Mutating a Minibinder Against a DUF4276 Family Protein

Target, a DUF4276 family protein from Bacillota: MSKNIYHFFVEGEGERAIINTLKTDFQCIQAGKVDVFNVIQNKLNKNILMKLKPGTIVILVFDTDKDETDILDYNLHFLKKQSNVKKVIIIPEVKNLEDELVRSCNIANVKELMKSKSNSEYKSDLAKCKNLKQVLINHHFDINSFWNQNPKGAFTKYKNDSNLIKK

Starting design, a helical minibinder of 67 residues: ETLRDRVERFLKRFWAVVAPYIDDGEGLDEAQRLISEMLRAFNAGDYDRAREYKNALIDYARELAAQ

A model of the two together, with the target as the first chain:
Amino acid sequence: MSKNIYHFFVEGEGERAIINTLKTDFQCIQAGKVDVFNVIQNKLNKNILMKLKPGTIVILVFDTDKDETDILDYNLHFLKKQSNVKKVIIIPEVKNLEDELVRSCNIANVKELMKSKSNSEYKSDLAKCKNLKQVLINHHFDINSFWNQNPKGAFTKYKNDSNLIKK
Amino acid sequence: ETLRDRVERFLKRFWAVVAPYIDDGEGLDEAQRLISEMLRAFNAGDYDRAREYKNALIDYARELAAQ
């Protein structure tokens, strides 16, 4: 009967900006609160999770361009033990947000998306962008090509569940 | 019982009261904001400030229950 409540933990402010645009302006993914928390490098704890409404579906968005998975495995097991977490959805980026944007937009590199001086300045420009919907439209963003890959190598066992949150 | 156990018990009771009245949106955002501020103050040892946010959560629950 009740509407599902979603809560995203994402690697950076770039993912926050993209998700806010996709959930609100395009309305092509499930809406939910977005916290920046790198689940590859940092362990979740009860202090972080006690604010979640019982029955929350947690969504983890993480890069797969590194080889270390031990902290992610810990976080997945920890989340399964939390009584206020109904389900965990994982969205591995292949290999990172930059690659996801190149694949889903009509661009050769991420500095084209933001008209940045360099690819290294792209993340700051993305996080500060005030009209990201129009930028994505202008570069032919395709939601079906975004978050649509399964990772390889060290992350091979973490299959992409993004179809559970795409509308 | 530890202070952390008391905080956890309070939040469990808070959610039991307010969860039926809160869905996604501004109500959920406000509840989570107040909880986050209470926990941040508690973890920093600022128990007076943590109590202020706890009282704000109690007031919010009463407001929702009075609808």
């Amino acid at each position: 009967m009740s509407k599902n409540i979603y809560h995203f933990f994402v690697e950076g402010e770039g993912e926050r900006a993209i998700i806010n645009t996709l959930k609100t302006d395009f309305q092509c993914i499930q809406a939910g609160k977005v916290d920046v928390f790198n689940v590859i490098q940092n362990k979740l704890n009860k202090n972080i999770l006690m604010k979640l409404k019982p029955g929350t579906i947690v969504i983890l968005v993480f890069d797969t361009d590194k080889d270390e998975t031990d902290i992610l495995d810990y976080n997945l097991h920890f989340l399964k033990k939390q009584s206020n977490v109904k389900k965990v959805i994982i969205i591995p980026e292949v290999k990172n947000l930059e690659d996801e944007l190149v694949r889903s937009c009509n661009i050769a590199n991420v500095k084209e998306l933001m008209k940045s001086k360099s690819n290294s300045e792209y993340k700051s420009d993305l996080a500060k962008c005030k009209n990201l919907k129009q930028v994505l439209i202008n570069h032919h963003f395709d939601i079906n090509s975004f978050w649509n890959q399964n990772p390889k190598g060290a992350f091979t066992k973490y299959k992409n569940d993004s179809n559970l949150i795409k509308k | 019982e530890t202070l952390r156990d008391r905080v956890e018990r309070f939040l469990k009771r808070f959610w039991a009261v307010v969860a039926p009245y809160i869905d996604d949106g501004e109500g959920l955002d406000e509840a989570q904001r107040l909880i986050s501020e209470m926990l941040r103050a508690f973890n920093a040892g600022d128990y007076d400030r943590a109590r202020e946010y706890k009282n704000a959560l109690i007031d919010y629950a009463r407001e929702l229950a009075a609808q």

The site on the target comprised a helical stretch bearing K46, N47 and M50, the loop from K51 to P54, and the nearby strand residues I5, H7 and K33. It thus offered hydrophobic side chains among positively charged lysines. The binder faced it with helix 1, helix 2 and the loop between them. All structures and changes in binding described here were predicted, and none was measured.

Each step mutated the parent, meaning the best design up to that point. Below, residues belong to the binder unless they are identified as the target's.

Step 1. The mutation L39F enlarged a helix 2 leucine that rested against target M50. Predicted binding was essentially unchanged, and the starting design remained the parent. The phenylalanine reached target N47 as well as M50, and A19 gained packing against target K53, but the added contact brought no evident benefit.

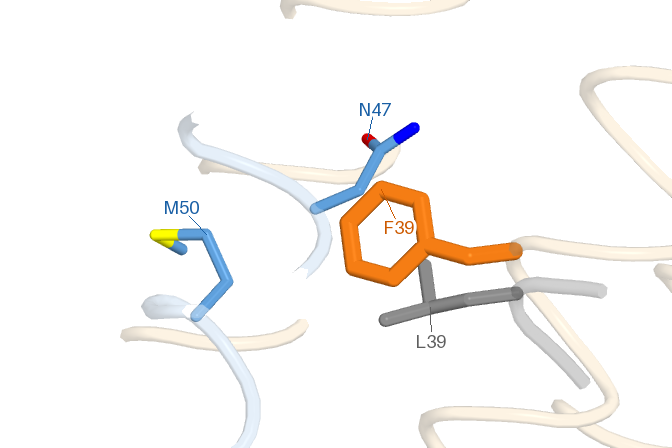
L39F beside target N47 and M50, with the old side chain in gray, the new one in orange and target residues in blue. Each close-up shows one of several predicted models, with close polar atoms joined by dashes; the text follows the consensus of the predictions, so the two can differ.

Step 2. E8L, I22W and L39F were made together. E8, in helix 1, formed a salt bridge with target K46 and, like L39, touched target M50; the loop residue I22 made a backbone hydrogen bond to target K53. The variant was predicted to bind far worse and was dropped. It could not be placed reliably on the target. Since L39F alone had been tolerated, the lost salt bridge or the bulky tryptophan was the likelier cause.

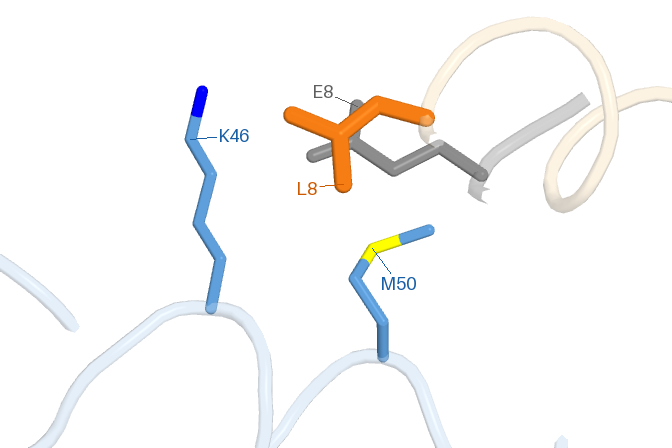
E8L with target K46 and M50.

Step 3. I22V and D24Q in the loop were combined with L28H in helix 2. The I22 backbone bonded to target K53, D24 paired with target K3, and both D24 and L28 lay against target I5. Computed binding went down sharply, so the parent stayed. No dependable complex emerged. A polar histidine may have suited target I5 poorly, although its effect was not isolated.

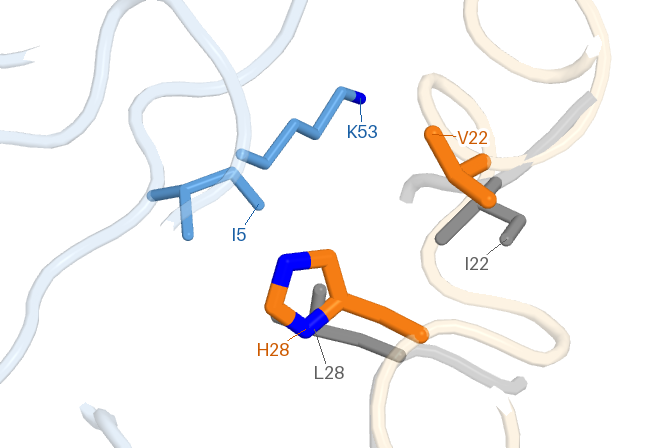
L28H and I22V overlaid on the parent's pose, with target I5 and K53.

Step 4. L11A shortened a helix 1 leucine that contacted target M50. The predicted effect was strongly negative, and the mutation was discarded. The variant's position on the target was uncertain, but alanine was probably too small to supply the hydrophobic surface that leucine had offered the methionine.

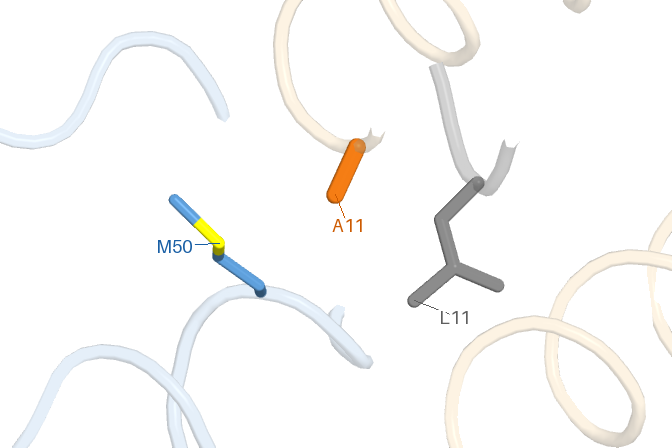
L11A next to target M50.

Step 5. L11W enlarged the same neighbor of target M50, while Q32D and S36D added acids to helix 2. Q32 had lightly brushed target H7, K33 and K51 to K53, and S36 had grazed target K51. This design was predicted to bind much more weakly and was set aside. With no reliable structure, the cause stayed open; tryptophan may have crowded target M50, and any attraction between the acids and the target's lysines did not compensate.

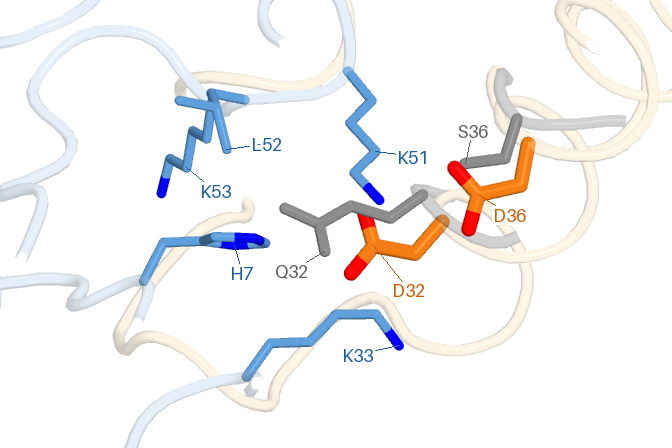
Q32D and S36D overlaid on the parent's pose, with target H7, K33, K51, L52 and K53.

Step 6. I35N put a polar amide in place of a helix 2 isoleucine that leaned on target K51. Computed binding went far down, and the parent was retained. The new contacts could not be established. Lysine has a long hydrocarbon stem beneath its charge, which isoleucine probably covered better than asparagine could.

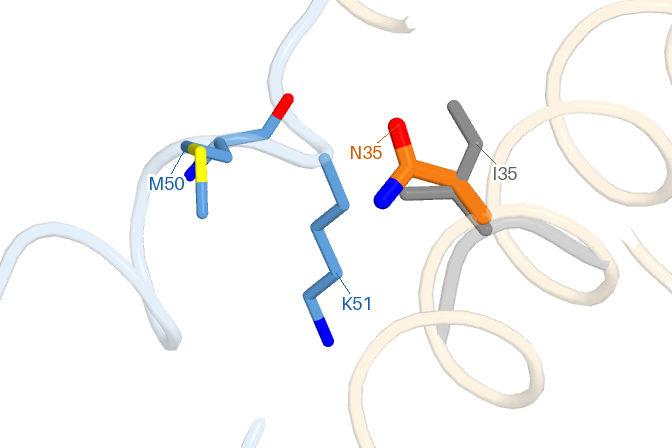
I35N overlaid on the parent's pose, near target M50 and K51.

Step 7. R4T, I35E and S36M came next. R4, in helix 1, was hydrogen-bonded to target N47, while I35 pressed against target K51 and S36 just reached it. The combination was predicted to bind far worse and was not kept. It had no well-defined binding mode. The result was consistent with a need for a nonpolar residue at position 35, even beside a lysine, though the other mutations may have contributed.

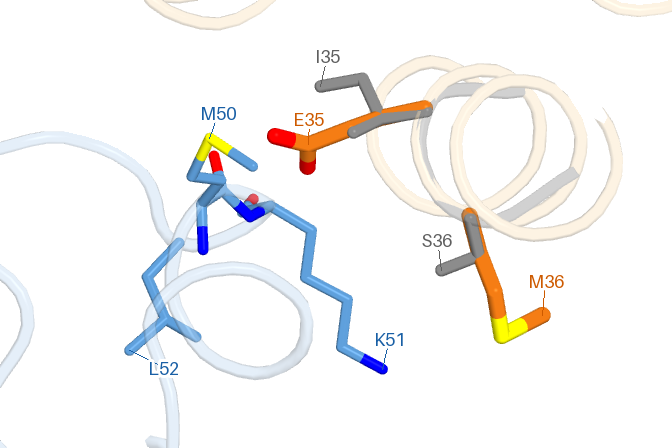
I35E and S36M overlaid on the parent's pose, with target M50, K51 and L52.

Step 8. Y60L replaced a helix 3 tyrosine that had no persistent contact with the target. The predicted effect was positive, and this variant became the parent. L60 also stayed off the interface. Elsewhere, A19 settled against target K53, and D24 lost its packing and salt bridge with target K3. The binder's helices may have fitted together differently, but the contacts did not clearly explain the gain.

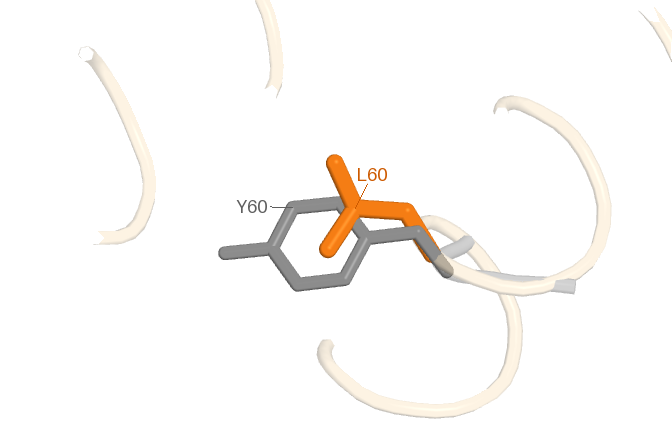
Y60L, with no target residue near enough to be drawn.

Step 9. D24R, Q32E and N43L were introduced together. In the new parent, Q32 lay against target K33 and K51, whereas D24 only skimmed target K3, I5 and A31, and N43 scarcely met target N47. Computed binding went down steeply, and the mutations were abandoned. The modelled complex was too uncertain to interpret. Arginine near target K3 could have been repelled, but no single mutation could be blamed.

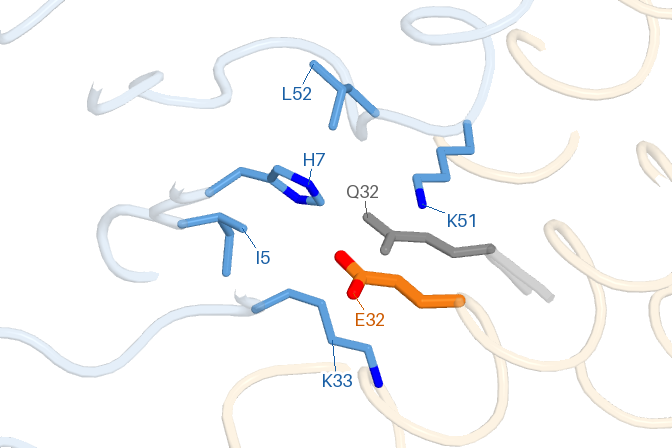
Q32E among target I5, H7, K33, K51 and L52.

Step 10. R4E, D24Y and I35Y altered, respectively, the hydrogen-bond partner of target N47, a loop residue at the edge of the site and a packing partner of target K51. The variant was predicted to bind far more weakly, leaving the parent in place. No trustworthy arrangement was found. An aromatic ring may have been too large at position 35, and the charge reversal at position 4 was another possible cause.

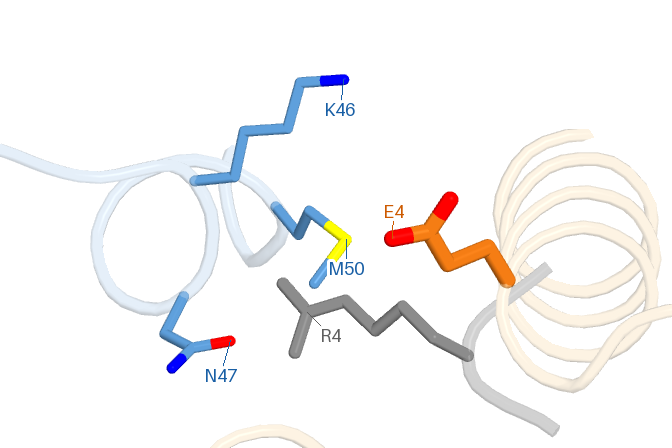
R4E overlaid on the parent's pose, with target K46, N47 and M50.

Step 11. L11I exchanged the leucine against target M50 for its isomer. The design was predicted to bind more tightly, and L11I was carried forward with Y60L. I11 kept the contact with target M50, while Q32 ceased to pack against target K33. No new contact accounted for the gain; isoleucine, equal in size but branched nearer the backbone, perhaps fitted the space better.

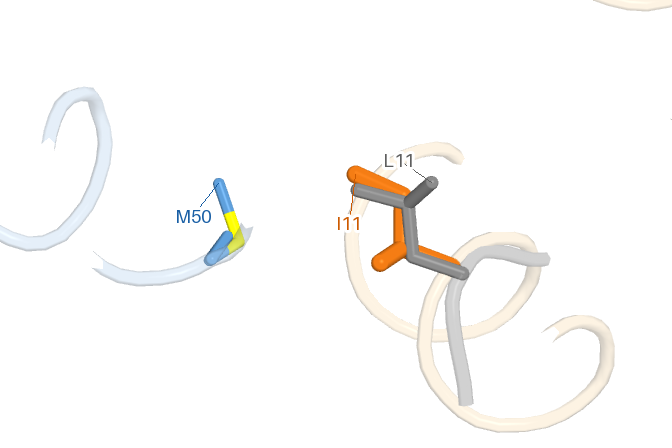
L11I next to target M50.

Step 12. This step combined E8L, L28A and L39I. E8 had bridged to target K46 and touched target M50, L28 had covered target I5, and L39 now lay against target N47 and M50. The predicted effect was large and negative, so none was adopted. The binder could not be positioned with confidence. Leucine could not form the salt bridge and alanine offered target I5 little surface, and either loss might have mattered.

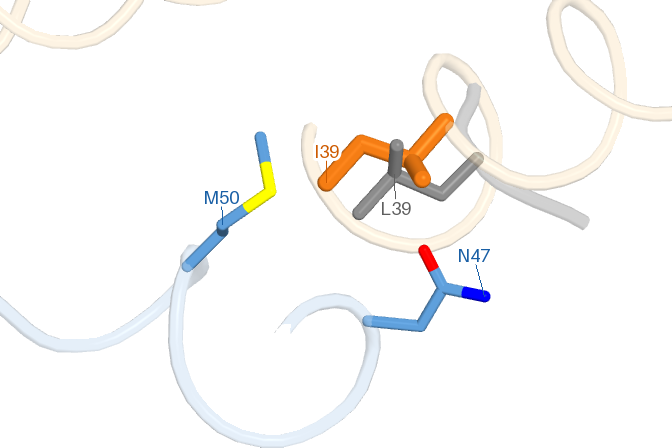
L39I with target N47 and M50.

Step 13. I11Y, K12Q and I35T were tried together. I11 contacted target M50 and I35 contacted target K51, while K12 had no regular partner on the target. Computed binding went down by a wide margin, and the parent stood. Although no reliable complex was obtained, a large ring at position 11 and a polar residue at position 35 echoed steps 5 and 6, making both plausible causes.

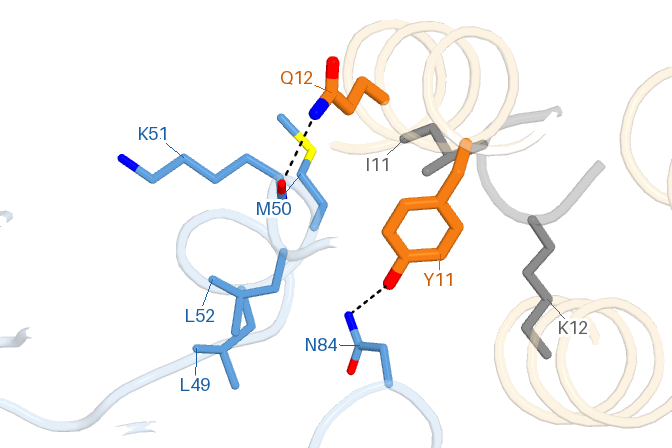
I11Y and K12Q with target L49, M50, K51, L52 and N84.

Step 14. S36E placed a longer, acidic side chain where serine had made only glancing contact with target K51. The predicted effect was about neutral, and the mutation was not retained. E36 packed against target K51 and formed a salt bridge with it, but also approached the negatively charged target D35. Attraction and repulsion may have roughly cancelled.

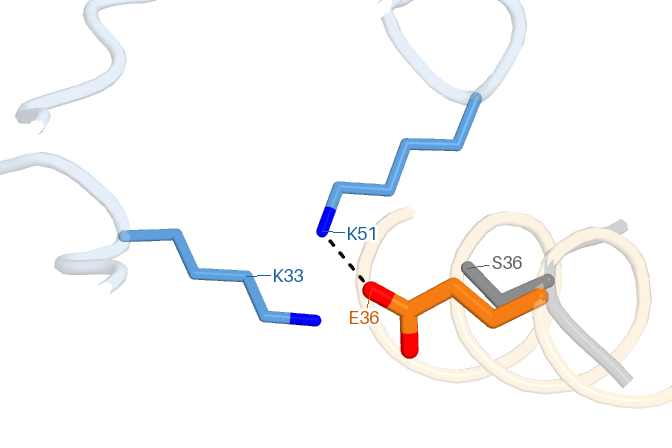
S36E with target K33 and K51.

Step 15. Q32K replaced a neutral glutamine that rested on target K51. The variant was predicted to bind much worse and was rejected. Its placement was unresolved, but a positive charge close to target K33, K51 and K53 would probably have been repelled.

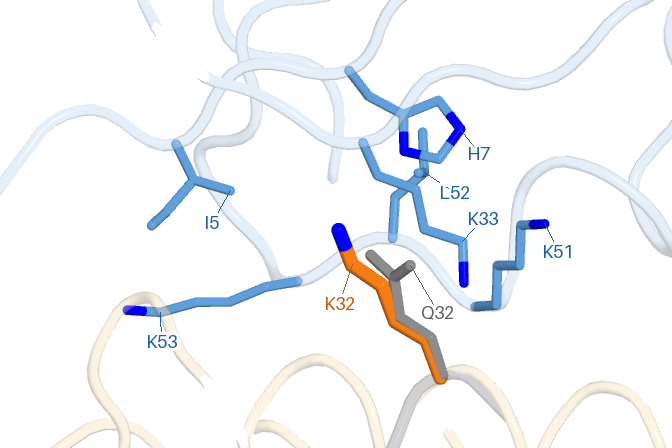
Q32K overlaid on the parent's pose, with target I5, H7, K33, K51, L52 and K53.

Step 16. R4M and R13A in helix 1 were joined by E63R in helix 3. Of the old residues, only R4 engaged the target steadily, through its hydrogen bond to target N47. Computed binding went up, and all three mutations passed into the parent. M4 gave up the hydrogen bond and lightly touched target N47 and M50; A13 and R63 made no lasting contact. Removing positive charge near target K46 may have helped, but the credit could not be assigned.

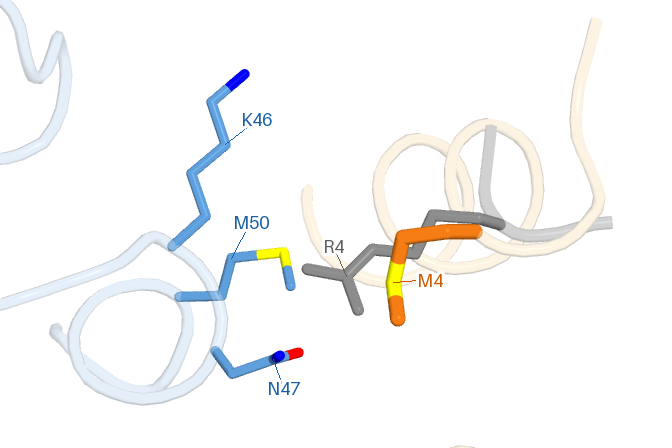
R4M with target K46, N47 and M50.

Step 17. Q32S shortened the glutamine lying against target K51. This design was predicted to bind more weakly, so glutamine stayed. S32 formed a hydrogen bond to the backbone of target K51, and L28 gained contact with target K53. These additions apparently did not make up for the packing of the longer side chain.

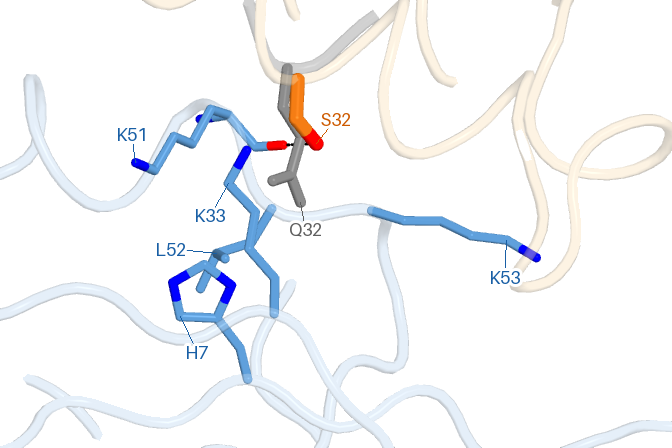
Q32S with target H7, K33, K51, L52 and K53.

Step 18. E8R, A19I and L28F were made at once. E8 paired with target K46 and touched target M50, A19 met target K53 through packing and a backbone hydrogen bond, and L28 sat against target I5. The predicted effect was severely negative, and the parent was unchanged. No credible binding geometry resulted. Arginine facing target K46 would have turned attraction into repulsion, and the larger residues at positions 19 and 28 may also have clashed.

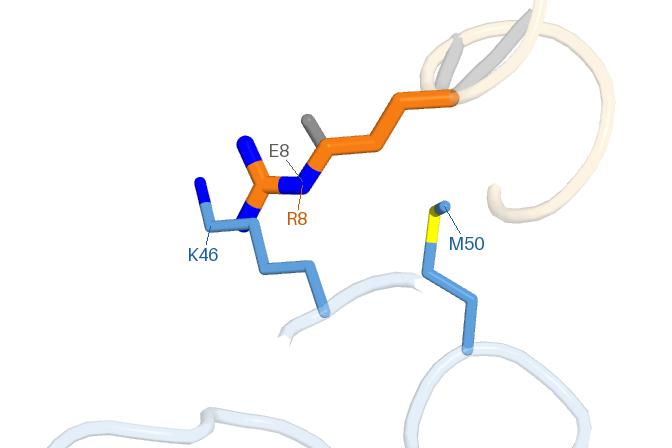
E8R overlaid on the parent's pose, with target K46 and M50.

Step 19. W15Y and A19G in helix 1 were combined with G27A in helix 2. W15 lay across target L52, K53 and P54, A19 packed against and hydrogen-bonded to target K53, and G27 had no stable target contact. The variant was predicted to bind better and became the parent. Y15 preserved the aromatic packing and added a hydrogen bond to the backbone of target K51. G19 kept its backbone bond but lost its packing, A27 remained off the interface, and M4 now packed against target M50. The new hydrogen bond and alanine's preference for helices at position 27 were both plausible contributors, but the mutations were not tested separately.

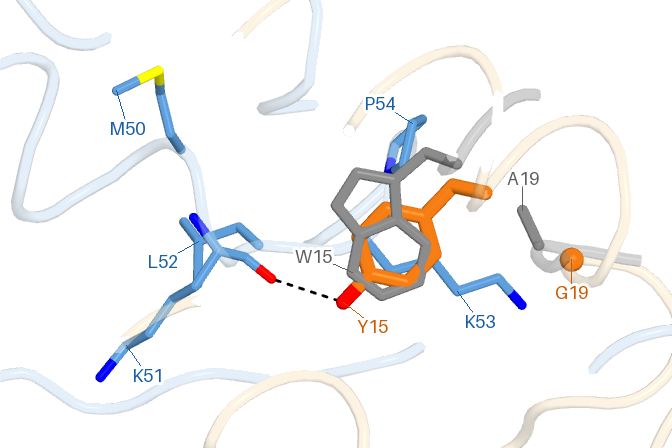
W15Y and A19G with target M50, K51, L52, K53 and P54.

The design from step 19 was the best overall and was predicted to bind far better than the starting design. It carried R4M, L11I, R13A, W15Y, A19G, G27A, Y60L and E63R.

Final design: ETLMDRVERFIKAFYAVVGPYIDDGEALDEAQRLISEMLRAFNAGDYDRAREYKNALIDLARRLAAQ

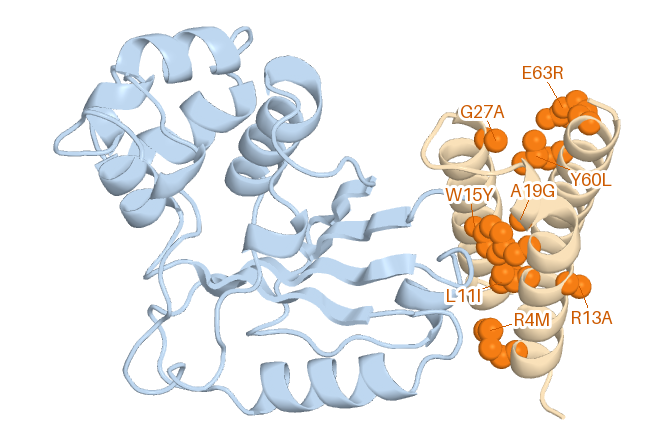
The final complex, with the target in pale blue, the binder in pale orange and side chains that differ from the start as orange spheres.

The predictions favored a binder that surrounded target M50 with medium-sized hydrophobic side chains, here M4, I11 and L39. Position 11 did best with isoleucine and poorly with alanine, whereas position 39 tolerated phenylalanine. At the edge of this patch, E8 supplied an acid for target K46, and N43 a hydrogen bond to target N47. Along the target's loop, the favored design placed an aromatic ring at position 15, used the backbone at positions 19 and 22 to hold target K53, and flanked target K51 with nonpolar I35 and the long, neutral Q32. L28 gave target I5 a hydrophobic partner, and away from the interface leucine was preferred to tyrosine at position 60.

The clearest things to avoid were a very small residue at position 11, a polar one at position 35, and a positive or short one at position 32. Removing the acid at position 8, replacing L28 and putting large rings at positions 11 or 35 were also disfavored, though only in combination with other mutations. An added salt bridge or hydrogen bond did not by itself ensure tighter predicted binding; the favored designs kept their close packing around target M50 and K51 and added no positive charge facing the target's lysines.